The surface this nanobody covers is mostly helical, with a run of acidic side chains lying beside a hydrophobic patch. It belongs to a plasmid stabilization system protein from the Bacteroidota/Chlorobiota group.

Target sequence: MNFSIVWSEFAESQLDEIYDYYCGEVGKEFAAKFVKGIINEPNKLLTTPFIGQEEELLKGRKIQYRYLVYKNYKLIYSVDLDNGLIRIADVFDTRQNPPKIRRNK

Starting nanobody: EVQLVESGGGLVQPGGSLRLSCAASGFTFSSRGMSWVRQAPGKGLEWIGRIRSNGDANYNPSLQSLVTISRDNSKNTLYLQMNSLRAEDTATYYCARPKFIGLEEYYWGQGTTVTVSS

Here is the predicted structure of the unmutated complex.
């Protein structure tokens, strides 16, 4: 099965926040490069969609979530087998409080 | 689908002021940063500035004294205020939203033309 990657609006807005954060902390060139790395990380899922670890903090939800890690960020995703989609639901700093991860229901 | 529609362009005398608008639809405007870009006749694209979802803006240093970017999230509208206009500010003005921030792919409007002339 051929998969496509779809980013939720929430995950896209998190990328804006990450970019703006690194623009302030380092600079525009670093921020663009860093965000490009996040955007490219899910490409490995196109051939191996279940390689990400199950997200234990989201167990018990109707959708089974998994994650990839890029630097200090988690990319939360699910596999939609019926539609051949990998749905990126959230991107967040792994140093954040675990209850904050549940914000993306 | 993402749609961006600019308006408010026209003929203005040197030293004049003009406010451009950009009506946005097809996405959650309040959660995304937006940019203004312009293209003078026969020239390449020139970045004007970017406004974050929270209203903070960053500007091209060469234009910073002439422009102010603002947004009204309740109206899904982006604004560009231009003051002390000069003939060199004659251009087509575009609002833009990146498909992904930090990449070179954008959603563009059709543009609105500003002509600064006596």
């Amino acid at each position: 099965m051929n998969f496509s990657i779809v980013w939720s609006e929430f995950a896209e807005s998190q990328l804006d926040e990450i970019y703006d954060y690194y623009c302030g902390e380092v600079g525009k060139e670093f921020a663009a490069k860093f965000v490009k790395g996040i955007i490219n990380e899910p490409n490995k899922l196109l051939t191996t969609p279940f390689i990400g670890q199950e997200e234990e903090l989201l167990k018990g939800r109707k959708i089974q979530y998994r994650y990839l890690v890029y630097k200090n960020y988690k990319l939360i995703y699910s596999v939609d087998l019926d539609n051949g989609l990998i749905r990126i639901a959230d991107v967040f700093d792994t140093r954040q409080n675990p209850p904050k991860i549940r914000r993306n229901k | 689908e993402v749609q961006l529609v600019e308006s408010g362009g026209g003929l203005v005398q040197p030293g004049g002021s003009l406010r451009l608008s950009c009506a946005a639809s097809g996405f959650t405007f309040s959660s995304r940063g937006m940019s203004w870009v312009r293209q003078a006749p026969g020239k390449g694209l020139e970045w004007i500035g970017r406004i974050r979802s929270n209203g903070d803006a960053n500007y091209n240093p060469s234009l910073q004294s002439l422009v102010t970017i603002s947004r009204d999230n309740s109206k899904n509208t982006l604004y560009l205020q231009m003051n002390s206009l000069r003939a060199e500010d004659t251009a087509t003005y575009y609002c833009a939203r990146p498909k992904f921030i930090g990449l070179e792919e954008y959603y563009w409007g059709q543009g609105t033309t500003v002509t600064v002339s006596s």

Residues are numbered sequentially along each chain, not by an antibody scheme. All structures and effects described here are predicted rather than measured, and real binding may differ.

At the start, binder R32 in CDR1 forms salt bridges with target E12 and D16, while R50 and R52 in CDR2 pair with target D20. Binder T28 hydrogen-bonds to target E9, and the backbone of binder G33 to target D16. In CDR3, F100, I101 and L103 cover the hydrophobic patch around target W7, L15, Y19 and I39. This design is the first running best.

What's the likely effect of R32F in CDR1 together with P98R in CDR3?

Result: Likely a gain in predicted binding. Binder F32 gives up the arginine's salt bridges but lies along target E9, E12, S13 and D16. Binder R98 reaches target Y19, where proline had no lasting contact, and binder R50 gains a salt bridge to target D16. A ring can evidently sit against these acidic side chains, though neither replacement can be credited alone. Both are carried forward.

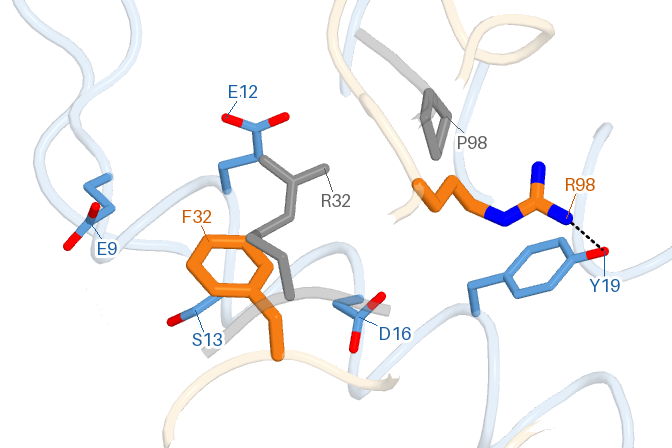
R32F and P98R with target E9, E12, S13, D16 and Y19, showing old side chains in gray, new ones in orange and target residues in blue. Only one of the repeated predictions is pictured each time, with dashes for its possible hydrogen bonds; the text counts only contacts that most of the models share.

How would you describe the impact of F32L in CDR1 and F100L in CDR3 on binding?

Result: Strongly negative, the prediction says. Binder L32 keeps target S13 and D16 but lets go of E9 and E12. Binder L100 keeps target L15 and D16 but loses Y19, V35 and a backbone hydrogen bond to E12. Leucine seems to cover less of the target than phenylalanine at both sites. The running best stays.

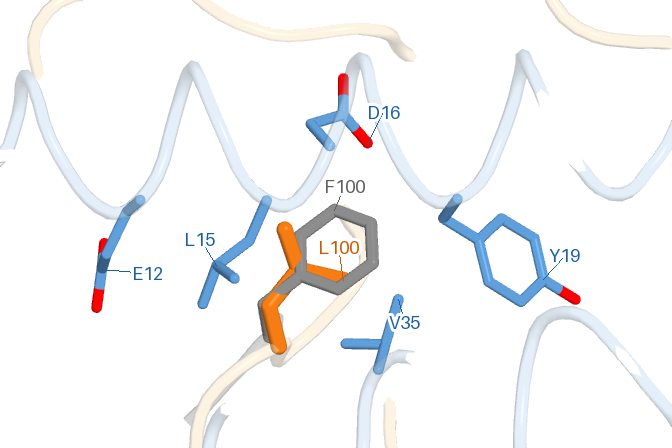
F100L with target E12, L15, D16, Y19 and V35.

Is it true that S31N and G33N, both in CDR1, would leave binding unaffected?

Result: No, binding is expected to drop sharply. Binder N31, like the serine before it, only grazes the target. Binder N33 still hydrogen-bonds to target D16 and now presses against it, while binder F32 and R50 lose their hold on that aspartate. A side chain in place of glycine may crowd its neighbours. Neither replacement is kept.

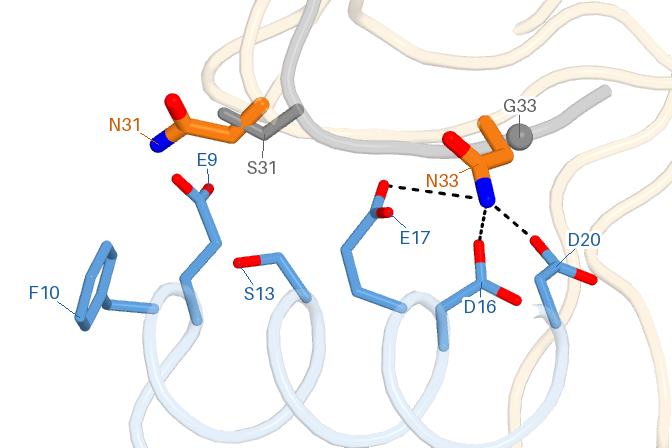
G33N and S31N with target E9, F10, S13, D16, E17 and D20.

Would swapping the running best for a candidate with G33E in CDR1 and R98W in CDR3 improve binding?

Result: No, a large predicted setback. Neither new residue can be placed reliably, so there are no new contacts to explain it. Glutamate would plausibly be repelled by target D16, which the glycine backbone bonded to, and tryptophan removes a positive charge near the acidic stretch. The candidate is dropped.

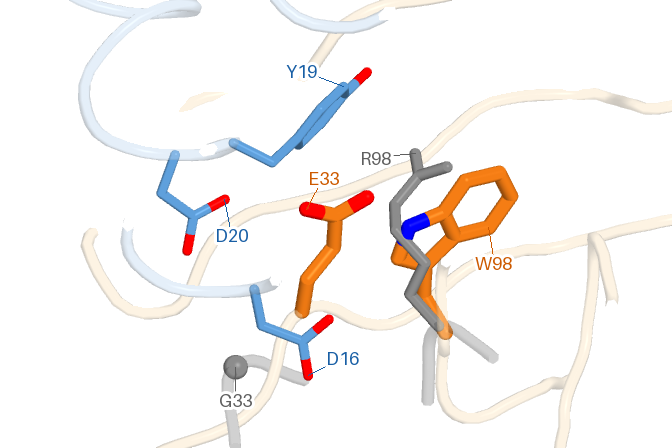
R98W and G33E with target D16, Y19 and D20.

Judge the candidate carrying I101L in CDR3: does binding drop?

Result: No, predicted binding holds steady. Binder I101 rested against target W7 and I39, whereas L101 finds no stable partner. Meanwhile, binder R98 gains salt bridges to target D16 and D20, and binder L103 meets target K36. These shifts may cancel out, and the running best keeps isoleucine.

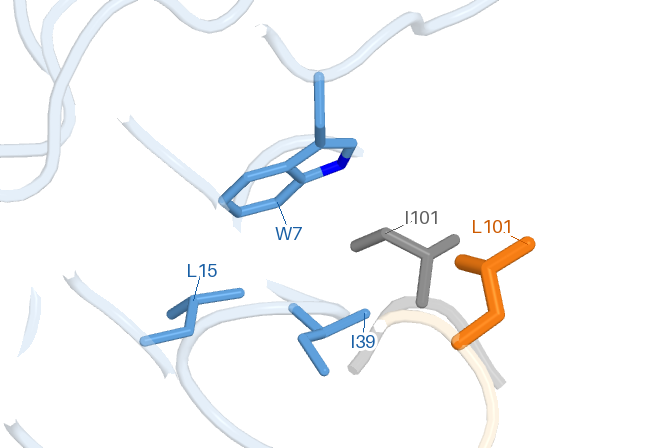
I101L with target W7, L15 and I39.

How would you characterise the binding outcome of F32Y in CDR1 with L103F in CDR3?

Result: Severely impaired binding, as modelled. Binder F103 reaches target Y19, A32, V35 and K36, where leucine had no steady contact in the running best. Binder Y32, however, keeps only target E12 and S13, losing E9 and D16. The added hydroxyl may fit poorly, or the bulkier CDR3 may shift the binder. Extra contacts do not guarantee a better design, and neither replacement is kept.

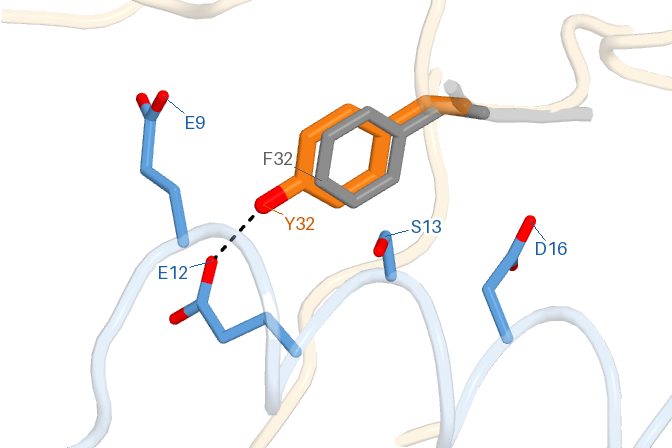
F32Y with target E9, E12, S13 and D16.

What's the likely effect of G33M in CDR1 with L103H in CDR3?

Result: Likely a loss in predicted binding. Binder M33 lies against target D16, E17 and D20, but glycine's backbone hydrogen bond is gone. Binder F32 and R50 again lose target D16, and binder R52 eases off target D20, which suggests crowding. Binder H103, like the leucine, makes no lasting contact. The running best stands.

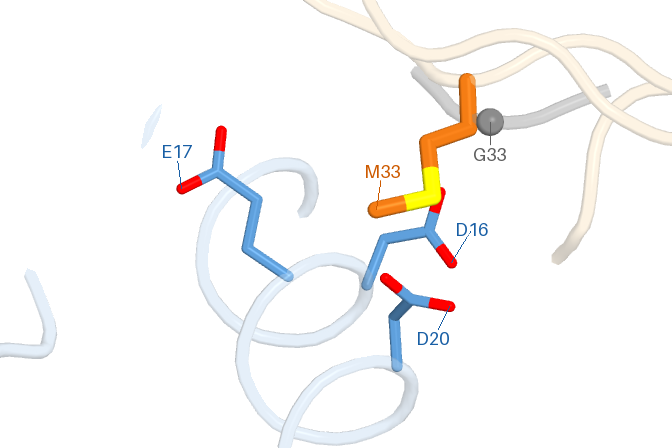
G33M with target D16, E17 and D20.

How would you describe the impact of S31Y in CDR1 on binding?

Result: Positive, according to the prediction. Serine only brushed target S13, whereas tyrosine spreads across target E9, F10 and S13. The large ring probably covers helix surface that serine was too short to reach. Binder R98 also gains salt bridges to target D16 and D20. Since this is a lone replacement, the gain can be assigned to it, and Y31 joins the running best.

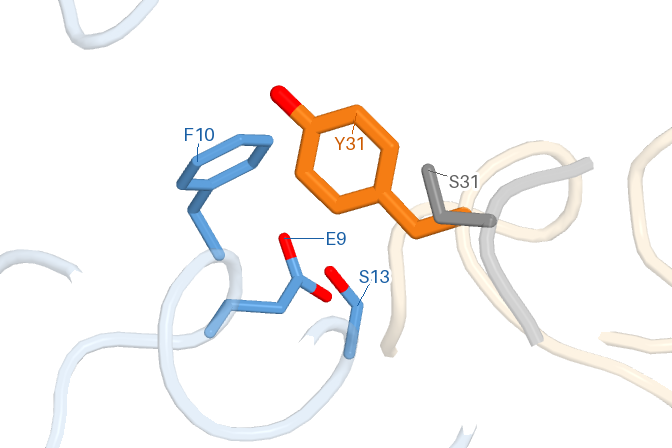
S31Y with target E9, F10 and S13.

Is it true that I101L in CDR3, now alongside binder Y31, would leave binding unaffected?

Result: Yes, predicted binding is essentially unaffected. Leucine touches target W7, E12 and I39, just as isoleucine does in the running best. The site appears to accept either branching pattern in an aliphatic side chain of this size. The running best is unchanged.

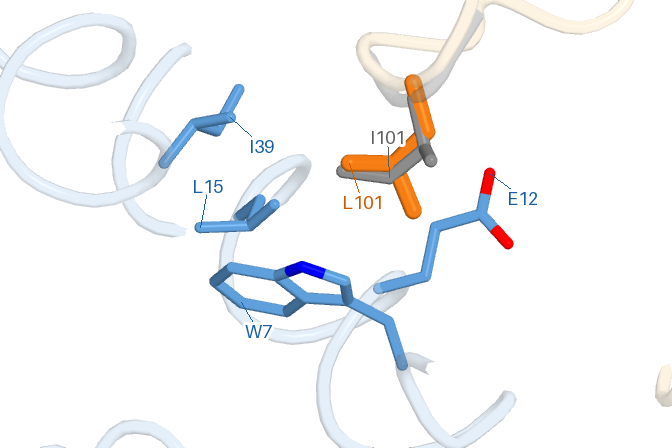
I101L with target W7, E12, L15 and I39.

Would swapping the running best for a candidate with F27V and Y31P, both in CDR1, improve binding?

Result: No, a major setback is predicted. Binder V27 sits against target E9, which phenylalanine only skimmed, but binder P31 retains just target S13, giving up E9 and F10. Binder R97 also loses a salt bridge to target E12. Losing the tyrosine ring is a plausible cause, although either replacement could also reshape the loop. Both are discarded.

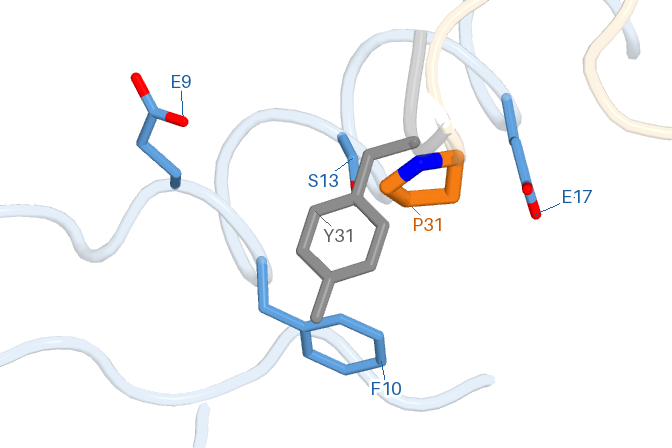
Y31P with target E9, F10, S13 and E17.

Judge the candidate with F100I and I101L in CDR3: does binding drop?

Result: No, computed binding climbs. Binder I100 keeps target L15, Y19 and V35 and trades D16 for E12. Binder L101 holds target W7, E12 and I39 as before, and binder L103 now settles against target V35 and K36. Because I101L alone made no real difference on this same running best, the gain appears to come from F100I, by itself or in partnership with the leucine. The more compact side chain may let the loop seat better. Both are carried forward.

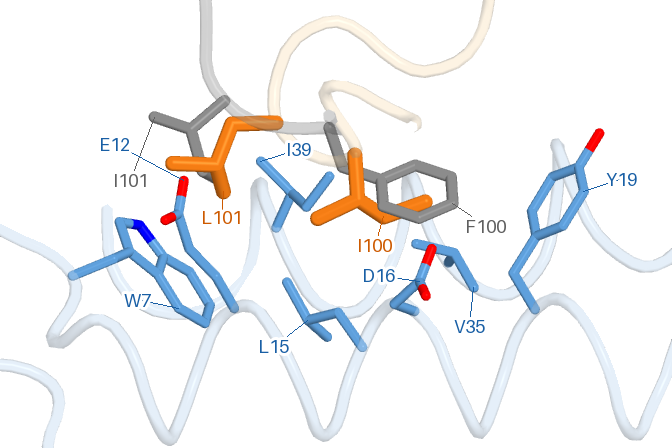
F100I and I101L with target W7, E12, L15, D16, Y19, V35 and I39.

How would you characterise the binding outcome of T28Y and F32S in CDR1?

Result: Greatly impaired binding is expected. Binder S32 loses the ring's contacts with target E9, E12 and S13. Binder Y28 keeps a backbone hydrogen bond to target E9 but exchanges threonine's side-chain bond for packing. Nearby, binder Y31 slips off target E9 and binder G33 loses its bond to target D16, suggesting that the whole loop loosens. The running best stays.

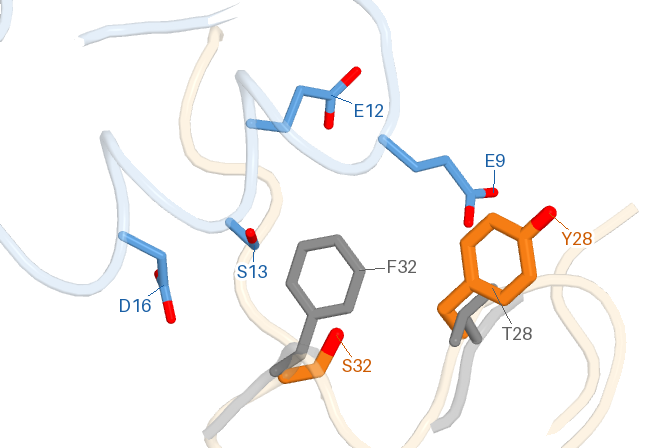
F32S and T28Y with target E9, E12, S13 and D16.

What's the likely effect of R98P, which restores the starting residue in CDR3?

Result: Likely a large loss in predicted binding. Arginine formed salt bridges with target D16 and D20 and leaned on target Y19, while proline scarcely reaches D16. This lone replacement isolates position 98, where a long, positive side chain seems well matched to the aspartates. Proline may also constrain the backbone. Binder R52 picks up a salt bridge to target D20, evidently too little to compensate, and R98 is retained.

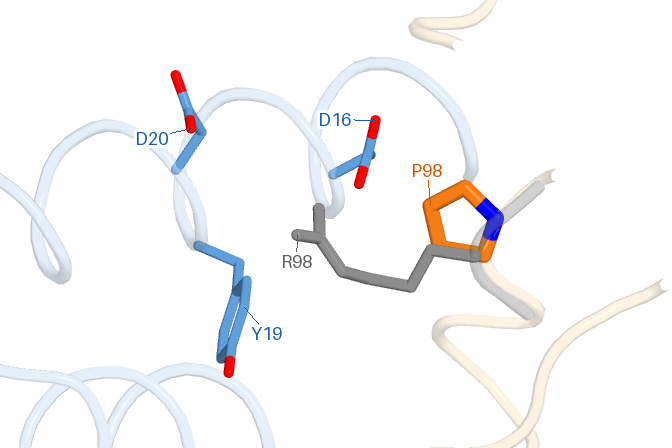
R98P with target D16, Y19 and D20.

How would you describe the impact of T28S and G33P in CDR1 on binding?

Result: Negative, by the prediction. Binder S28 preserves threonine's hydrogen bonds to target E9. Binder P33 touches target D16 but, having no backbone NH, cannot donate a hydrogen bond to it, and binder Y31 loses target S13. The contacts point toward proline as the cause, though it is not tested alone. Neither replacement is kept.

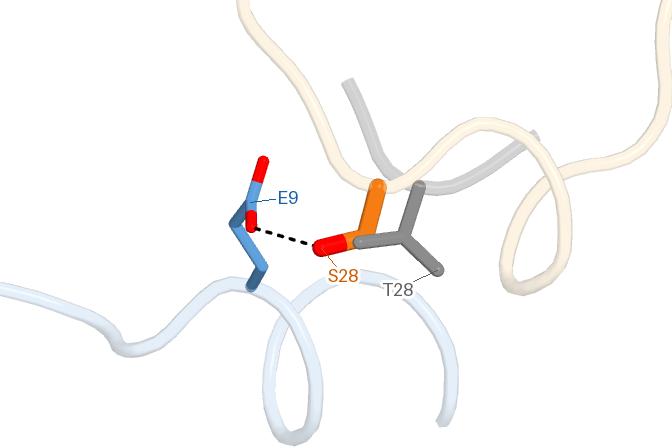
T28S with target E9.

Is it true that R98H in CDR3 would leave binding unaffected?

Result: No, modelled binding would drop. Histidine still rests on target Y19 and hydrogen-bonds to target D16, but the salt bridges to D16 and D20 disappear. Shorter and mostly uncharged at neutral pH, it appears to do only part of arginine's job, which fits a milder loss than with proline. Arginine stays.

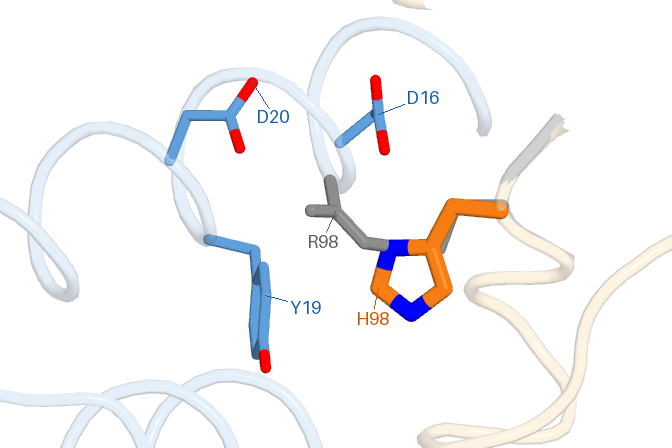
R98H with target D16, Y19 and D20.

Would swapping the running best for a candidate with R52Q in CDR2 and R97F in CDR3 improve binding?

Result: No, a large setback is computed. Binder R52 and R97 only brushed target D20 and E12 respectively, and their replacements make no stable contact. Binder G33 also loses its bond to target D16, and binder I100 comes away from target V35. The arginines' own contacts hardly explain so large a loss. They may support the loops or attract the acidic surface from a distance. Both remain in the running best.

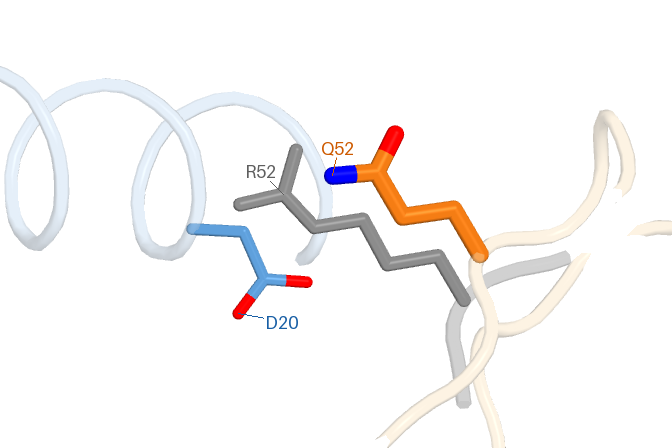
R52Q with target D20.

The best design overall carries S31Y, R32F, P98R, F100I and I101L. It is predicted to bind far better than the start, and its interface is modelled with confidence.

Final nanobody: EVQLVESGGGLVQPGGSLRLSCAASGFTFSYFGMSWVRQAPGKGLEWIGRIRSNGDANYNPSLQSLVTISRDNSKNTLYLQMNSLRAEDTATYYCARRKILGLEEYYWGQGTTVTVSS

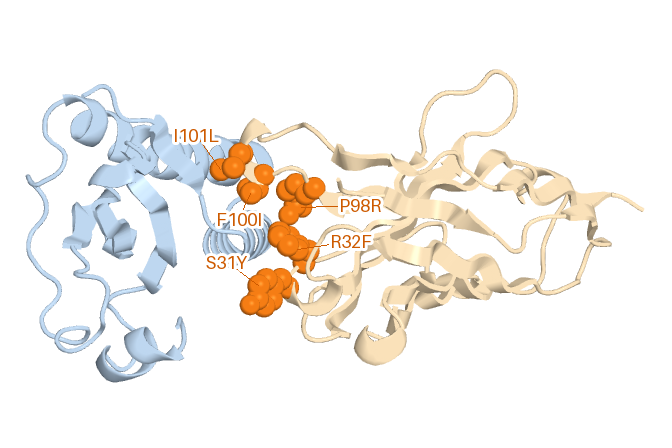
The whole final complex, with the target in pale blue, the binder in pale orange and side chains that differ from the start as orange spheres.

Against this target, the predictions favor aromatic rings in CDR1, with binder Y31 and F32 covering target E9, F10, E12 and S13. Beside them, they favor a small hydroxyl side chain at binder position 28 to bond with target E9, and glycine at 33 to offer its backbone to target D16. The target's D16 and D20 are best met by arginines at binder positions 50 and 98, while binder S53 hydrogen-bonds to target E17. The hydrophobic patch of target W7, L15, Y19, V35 and I39 suits the branched aliphatic side chains of binder I100, L101 and L103.

The predictions disfavor trading binder R98 for proline or histidine. On the less direct evidence of paired replacements, they also argue against any side chain at binder position 33, leucine, serine or tyrosine at 32, proline at 31, and removing the outlying arginines at 52 and 97 together.